User: Which surface of the target does this binder cover? The target is a bacterial carbohydrate-binding protein, and the design is a 70-residue minibinder.

Target: MRKKLIARDMKAESDNEESWLDLENLVQVEMSSEDEAYPIESALAAGTGPGWRAAEAGEQTLRLLFDQPQRIELIRLLFQVDDQERTQQFTLRWSPDGGATYHEIARQQYNFSAPDATQELETFRVDFDGVTALELQIIPDISGGNARASLARWAVA

Starting binder: GFLFYFGDSRPFELERDEISVVELNSGEPVYYELVADDTVVFYDADGNVYARVYLDGHRTRILYYSERYQ

Model: It covers an exposed strand of the target, Arg107 to Asn111, along with nearby Ala117, Glu122 and Ile142. The binder's fifth strand and the loop leading into it pair with that strand through backbone hydrogen bonds, while its N-terminal loop rests against target Asn111 and Ile142. None of these binders has been made or tested, so all structures and outcomes are predictions. Each round alters the best design so far, called the template.

User: Binder Arg59, in the fifth strand, lies against target Gln108 and Tyr110 and forms a salt bridge with Glu122. What is the impact of Arg59→Gln on binding strength?

Model: Predicted binding strength decreases. The variant has no reliable placement on the target, so its contacts are unknown, but a neutral glutamine cannot replace the salt bridge.

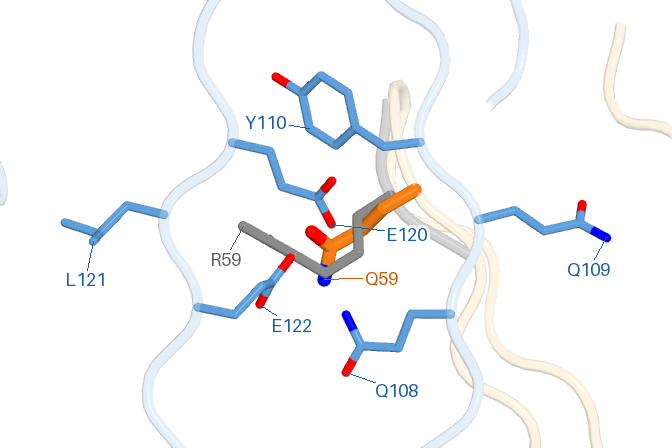
Arg59→Gln, with the old side chain gray, the new one orange, and target residues including Gln108, Tyr110 and Glu122 blue. Dashes in these pictures mark polar contacts in a single prediction; only those that persist from model to model count as bonds in the text.

User: Further along the strand, binder Arg61 touches target Gln108 and hydrogen-bonds to it. Tighter or looser binding after Arg61→Asn?

Model: Looser, by prediction, and the template stays. The binder's placement is again uncertain. Asparagine may be too short to reach Gln108 as arginine does.

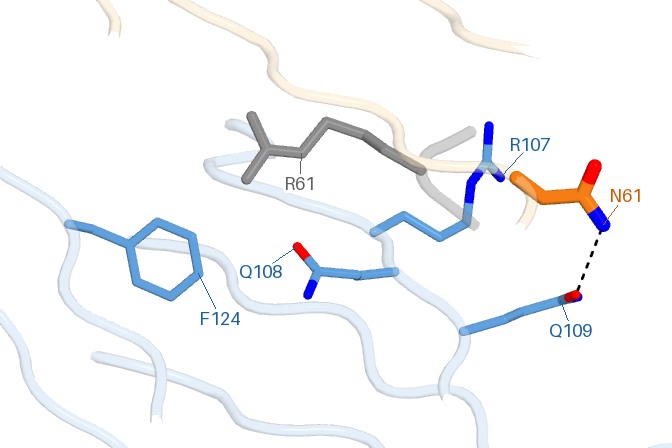
Arg61→Asn beside target Arg107, Gln108 and Phe124.

User: Binder Tyr5, in the N-terminal loop, rests on target Ile142. In short, what is the expected effect of Tyr5→Arg?

Model: It is expected to enhance binding, and it joins the template. Arg5 still lies against Ile142, and its backbone hydrogen-bonds to target Gln109, which binder Phe4 now touches too. The benefit may come from how the loop settles, since the new charge forms no salt bridge with the target.

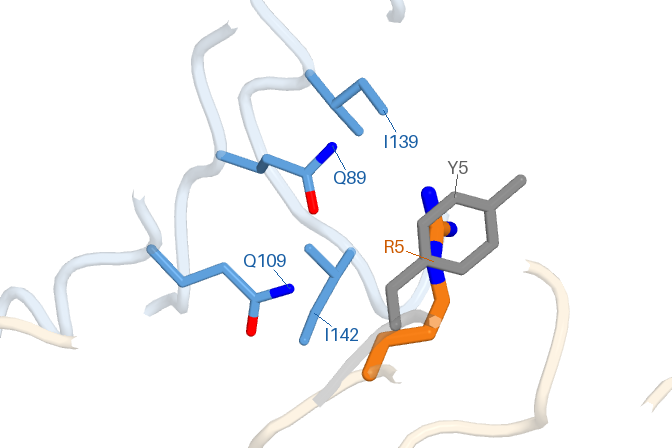
Tyr5→Arg beside target Gln109 and Ile142.

User: Binder Ile62, in the fifth strand, pairs its backbone with target Arg107 and packs against Arg107 and Gln109. Does Ile62→Val leave affinity intact?

Model: No, predicted affinity drops. Valine keeps both interactions with Arg107 but loses Gln109, probably because it is one carbon shorter.

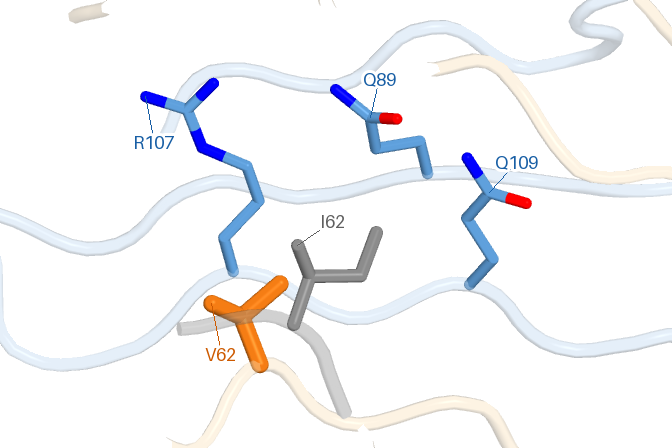
Ile62→Val beside target Gln89, Arg107 and Gln109.

User: So Ile62 remains, touching Arg107 and Gln109. Is Ile62→Trp better, worse or the same as the template?

Model: Worse, as modelled. Tryptophan keeps those contacts, and the backbone of binder Tyr69 gains a hydrogen bond to Arg107. However, binder Phe4 comes off target Gln109, and binder Arg59 off target Gln108. The large ring may fit only at its neighbours' expense.

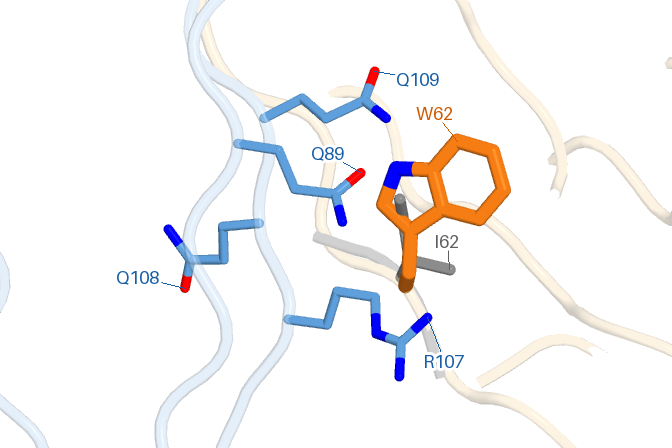
Ile62→Trp beside target Arg107, Gln108 and Gln109.

User: Binder His58, just before the fifth strand, touches target Tyr110, Asn111 and Ala117. Both its backbone and its side chain hydrogen-bond to the Asn111 backbone. Is His58→Thr predicted to bind more strongly?

Model: No, it is predicted to bind far more weakly, and no dependable bound arrangement emerges. A short, branched threonine probably cannot match the ring's packing or reach the same hydrogen-bond partner.

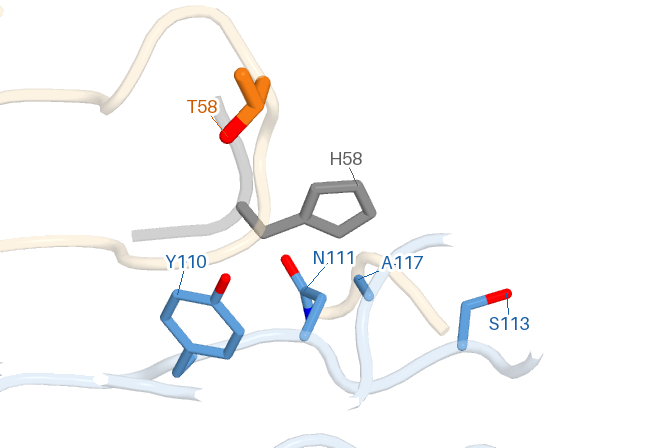
His58→Thr, overlaid on the template's pose, beside target Tyr110, Asn111 and Ala117.

User: Binder Thr60, within the fifth strand, touches target Gln109 and pairs with its backbone. How does Thr60→Asn affect binding strength?

Model: Computed binding strength decreases sharply. The variant cannot be placed with confidence, so no contacts explain this. Asparagine is generally a poor strand former and might disturb the pairing.

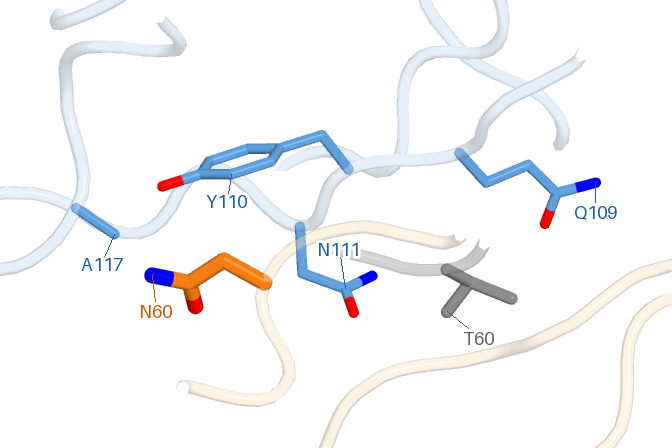
Thr60→Asn, overlaid on the template's pose, beside target Gln109, Tyr110 and Asn111.

User: With Arg5 in the template, binder Arg59 still meets target Gln108, Tyr110 and Glu122. Tighter or looser after Arg59→Gln in this setting?

Model: Looser again, in the prediction. This time the contacts can be read: Gln59 hydrogen-bonds to Gln108 and touches Tyr110, but the Glu122 salt bridge is gone. Binder His58 also loses its packing and side-chain hydrogen bond with target Asn111. A new hydrogen bond from binder Tyr64 to target Arg107 apparently does not compensate.

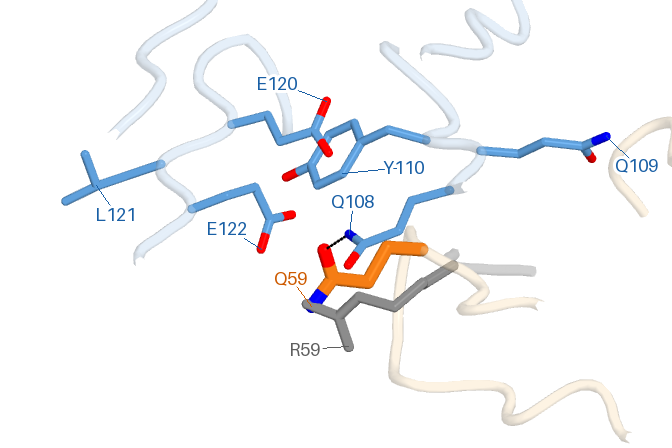
Arg59→Gln beside target Gln108, Tyr110 and Glu122.

User: Back to binder His58, which sits against target Tyr110, Asn111 and Ala117. Does His58→Trp preserve affinity?

Model: No, modelled affinity drops. Tryptophan keeps the backbone pairing, covers Tyr110 and Ala117, and reaches target Asp116. Its side chain neither packs against Asn111 nor hydrogen-bonds to it, which is the likely cost.

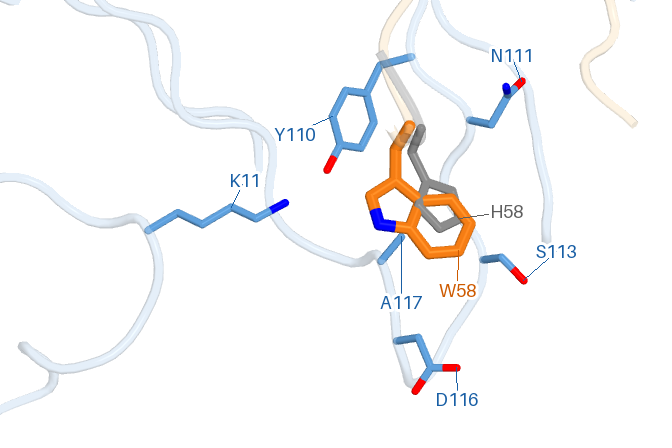
His58→Trp beside target Tyr110, Asn111, Asp116 and Ala117.

User: Binder Phe4, in the N-terminal loop, touches target Gln109, while binder Ile62 touches both Gln109 and Arg107. Is Phe4→Leu/Ile62→Phe better, worse or the same as the template?

Model: Far better, by prediction, and both substitutions carry forward. Leu4 only grazes target Gln109 and Ile142. Phe62 keeps the backbone pairing and both packing partners, while binder Arg61 loses its hydrogen bond to target Gln108. A flat phenyl ring may suit the long arginine and glutamine side chains without tryptophan's bulk, but this round cannot assign the gain to either substitution alone.

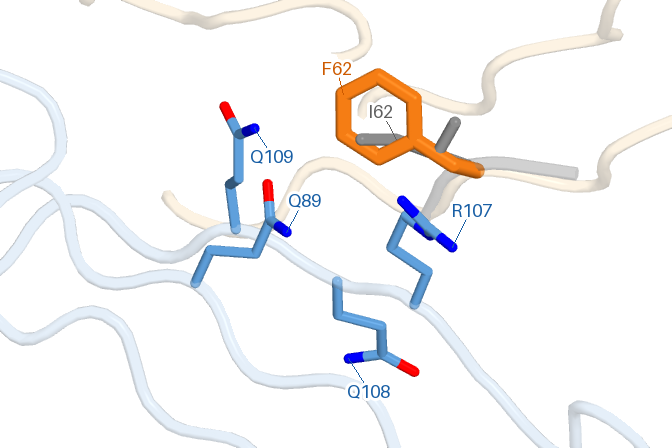
Ile62→Phe beside target Arg107, Gln108 and Gln109.

User: Binder Phe2, near the start of that loop, leans on target Asn111. Is Phe2→Tyr predicted to bind more strongly?

Model: No, the prediction is weaker binding. Tyr2 hardly meets Asn111, although binder Leu3 picks up target Ile142. The added hydroxyl may favor a ring position further out in water.

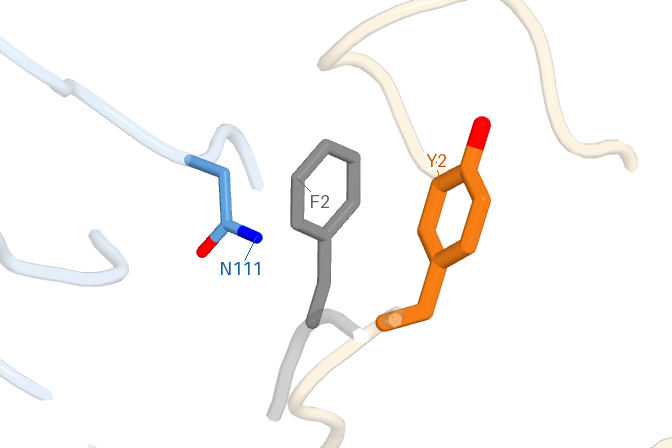
Phe2→Tyr beside target Asn111.

User: In this template, binder His58 keeps its earlier contacts and also hydrogen-bonds to the side chain of target Asn111. What is the impact of His58→Tyr?

Model: Predicted binding strength decreases. Tyrosine covers target Tyr110 and Ala117 but holds Asn111 only through its own backbone. Binder Arg5 gains a hydrogen bond to the backbone of target Ile142, yet losing histidine's side-chain bonds seems to matter more.

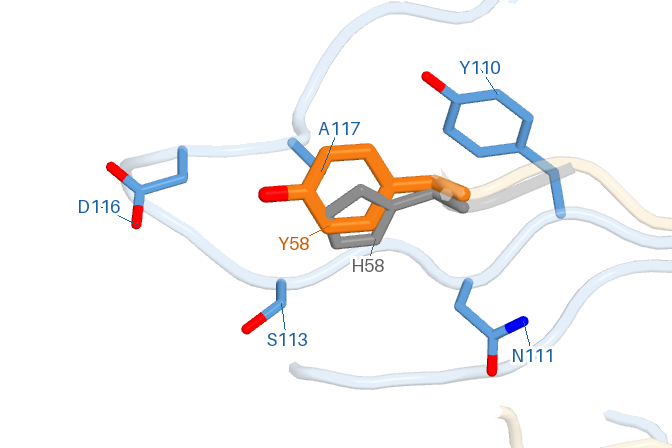
His58→Tyr beside target Tyr110, Asn111 and Ala117.

User: Binder Phe62 lies across target Arg107 and Gln109. Tighter or looser after Phe62→Val?

Model: Much looser, as computed. Valine retains the backbone pairing with Arg107 but packs against neither residue. Since Leu4 is unchanged, this suggests that the ring matters in this template, though it leaves Leu4's own contribution open.

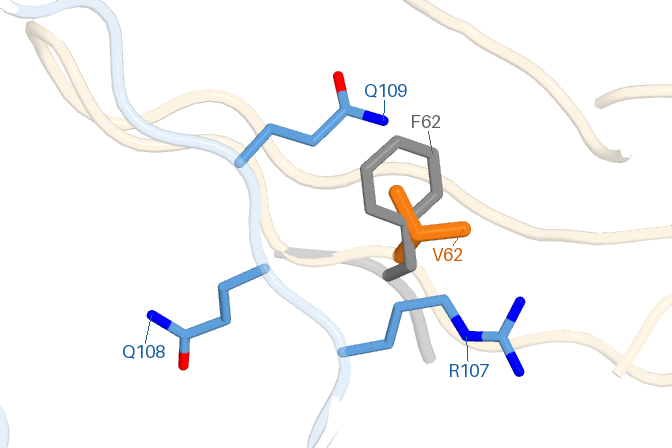
Phe62→Val beside target Arg107, Gln108 and Gln109.

User: Binder His58 still spans target Tyr110, Asn111 and Ala117. Briefly, what is the expected effect of His58→Ile?

Model: It is expected to diminish binding greatly. Isoleucine keeps backbone hydrogen bonds to Asn111 but packs only against Tyr110. Packing is also lost between binder Arg59 and target Glu122, and between binder Tyr64 and target Arg107. Both branched replacements incur large losses and both aromatic ones milder losses, so a ring probably supplies part of what histidine offers, and its hydrogen bonding the rest.

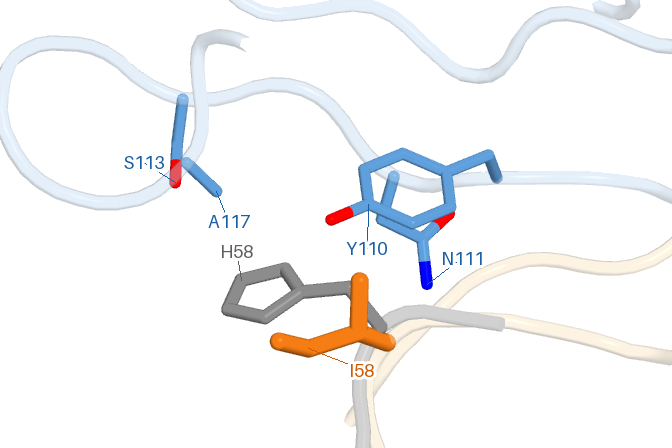
His58→Ile beside target Tyr110, Asn111 and Ala117.

User: Binder Pro11, a loop residue, sits against target Ile142. Does Pro11→Ile leave affinity intact?

Model: No, predicted affinity drops. Ile11 only brushes Ile142, and binder Tyr64 comes off target Arg107. There are gains too: binder Leu3 reaches Ile142, and binder Arg61 hydrogen-bonds to target Gln108 and forms a salt bridge with Glu122. These mixed changes do not clearly explain the result. Proline's rigidity may help shape the loop.

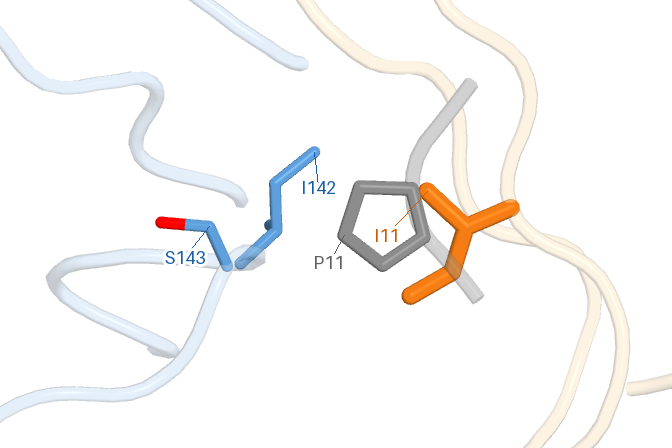
Pro11→Ile beside target Ile142 and Ser143.

User: Binder Thr60 now meets target Gln109 only through backbone pairing. Is Thr60→Ala better, worse or the same as the template?

Model: Better, as modelled, so Ala60 is kept. The pairing persists. Binder Leu3 gains a backbone hydrogen bond to target Asn111 and packs against Ile142, while binder Phe2 leaves Asn111. A smaller side chain may give the N-terminal loop room to settle, which would also fit asparagine's poor showing here.

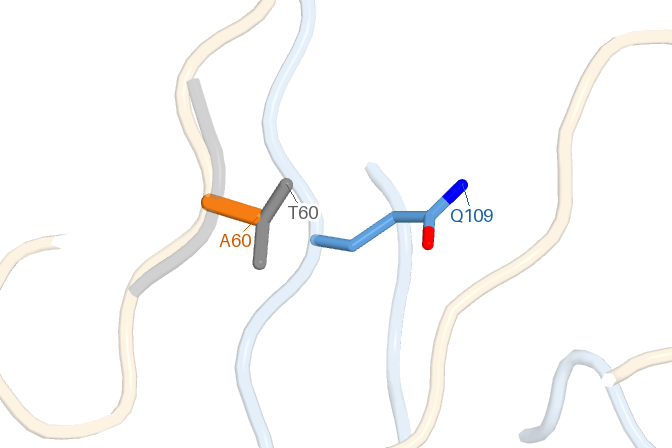
Thr60→Ala beside target Gln109.

User: Binder Tyr50, in the fourth strand, has no lasting contact with the target. Is Tyr50→Val predicted to bind more strongly?

Model: Yes, it is predicted to bind more strongly, and it becomes the template. Val50 makes no consistent contact either, though binder Gln70 now rests on target Arg107. Valine generally suits strands, so an indirect effect through the fold is plausible, but the contacts do not establish one.

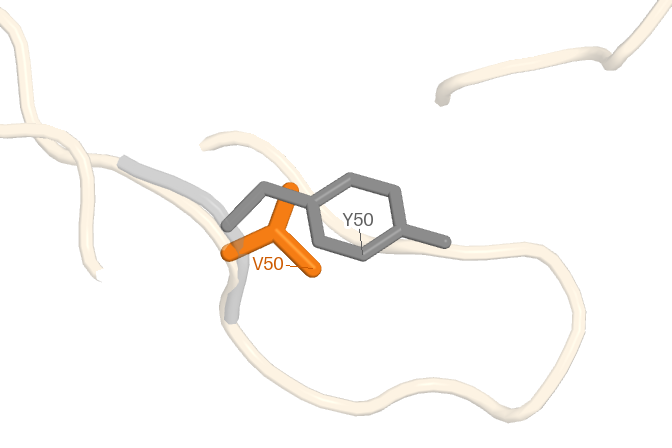
Tyr50→Val, with no target residue near enough to be drawn.

User: Which design ranks highest overall?

Model: The one carrying Phe4→Leu/Tyr5→Arg/Tyr50→Val/Thr60→Ala/Ile62→Phe. It is predicted to bind far better than the starting binder, and its interface is modelled with confidence.

Final binder: GFLLRFGDSRPFELERDEISVVELNSGEPVYYELVADDTVVFYDADGNVVARVYLDGHRARFLYYSERYQ

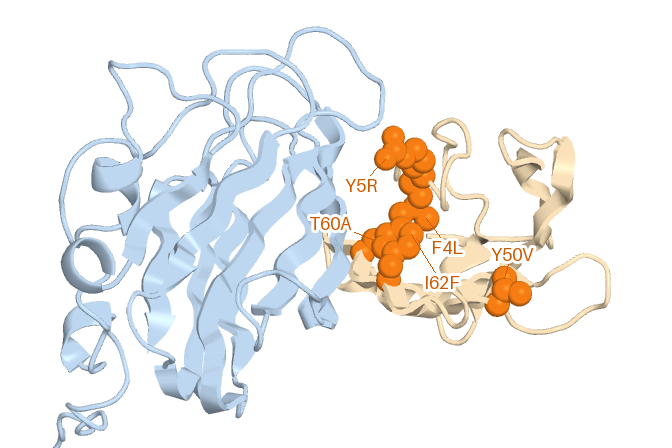
The whole final complex, with the target pale blue, the binder pale orange, and side chains that differ from the start as orange spheres.

User: What does this target want from a binder?

Model: The predictions favor a strand-like edge in which binder positions 58, 60 and 62 pair with the backbones of target Asn111, Gln109 and Arg107. Several lower-ranked variants keep that pairing, so the side chains matter as well.

Histidine is favored at 58, where it both packs and hydrogen-bonds to Asn111. Arginines are favored at 59 and 61, and in the final design both touch target Gln108 and form salt bridges with Glu122. Position 60 does best with a small alanine. Position 62 does best with phenylalanine lying across Arg107 and Gln109, tried only alongside Leu4.

Beside the strand, the predictions favor binder Leu3, Arg5 and Pro11 gathered around target Ile142, with the loop's backbone hydrogen-bonded to Gln109 and Asn111. Valine at 50 appears to help indirectly.

They argue against replacing His58, especially with a branched residue, and against shorter neutral side chains at 59 or 61, asparagine at 60, and either undersized valine or bulky tryptophan at 62. In the loop, tyrosine at 2 and isoleucine at 11 are also disfavored, even though each brings new contacts elsewhere.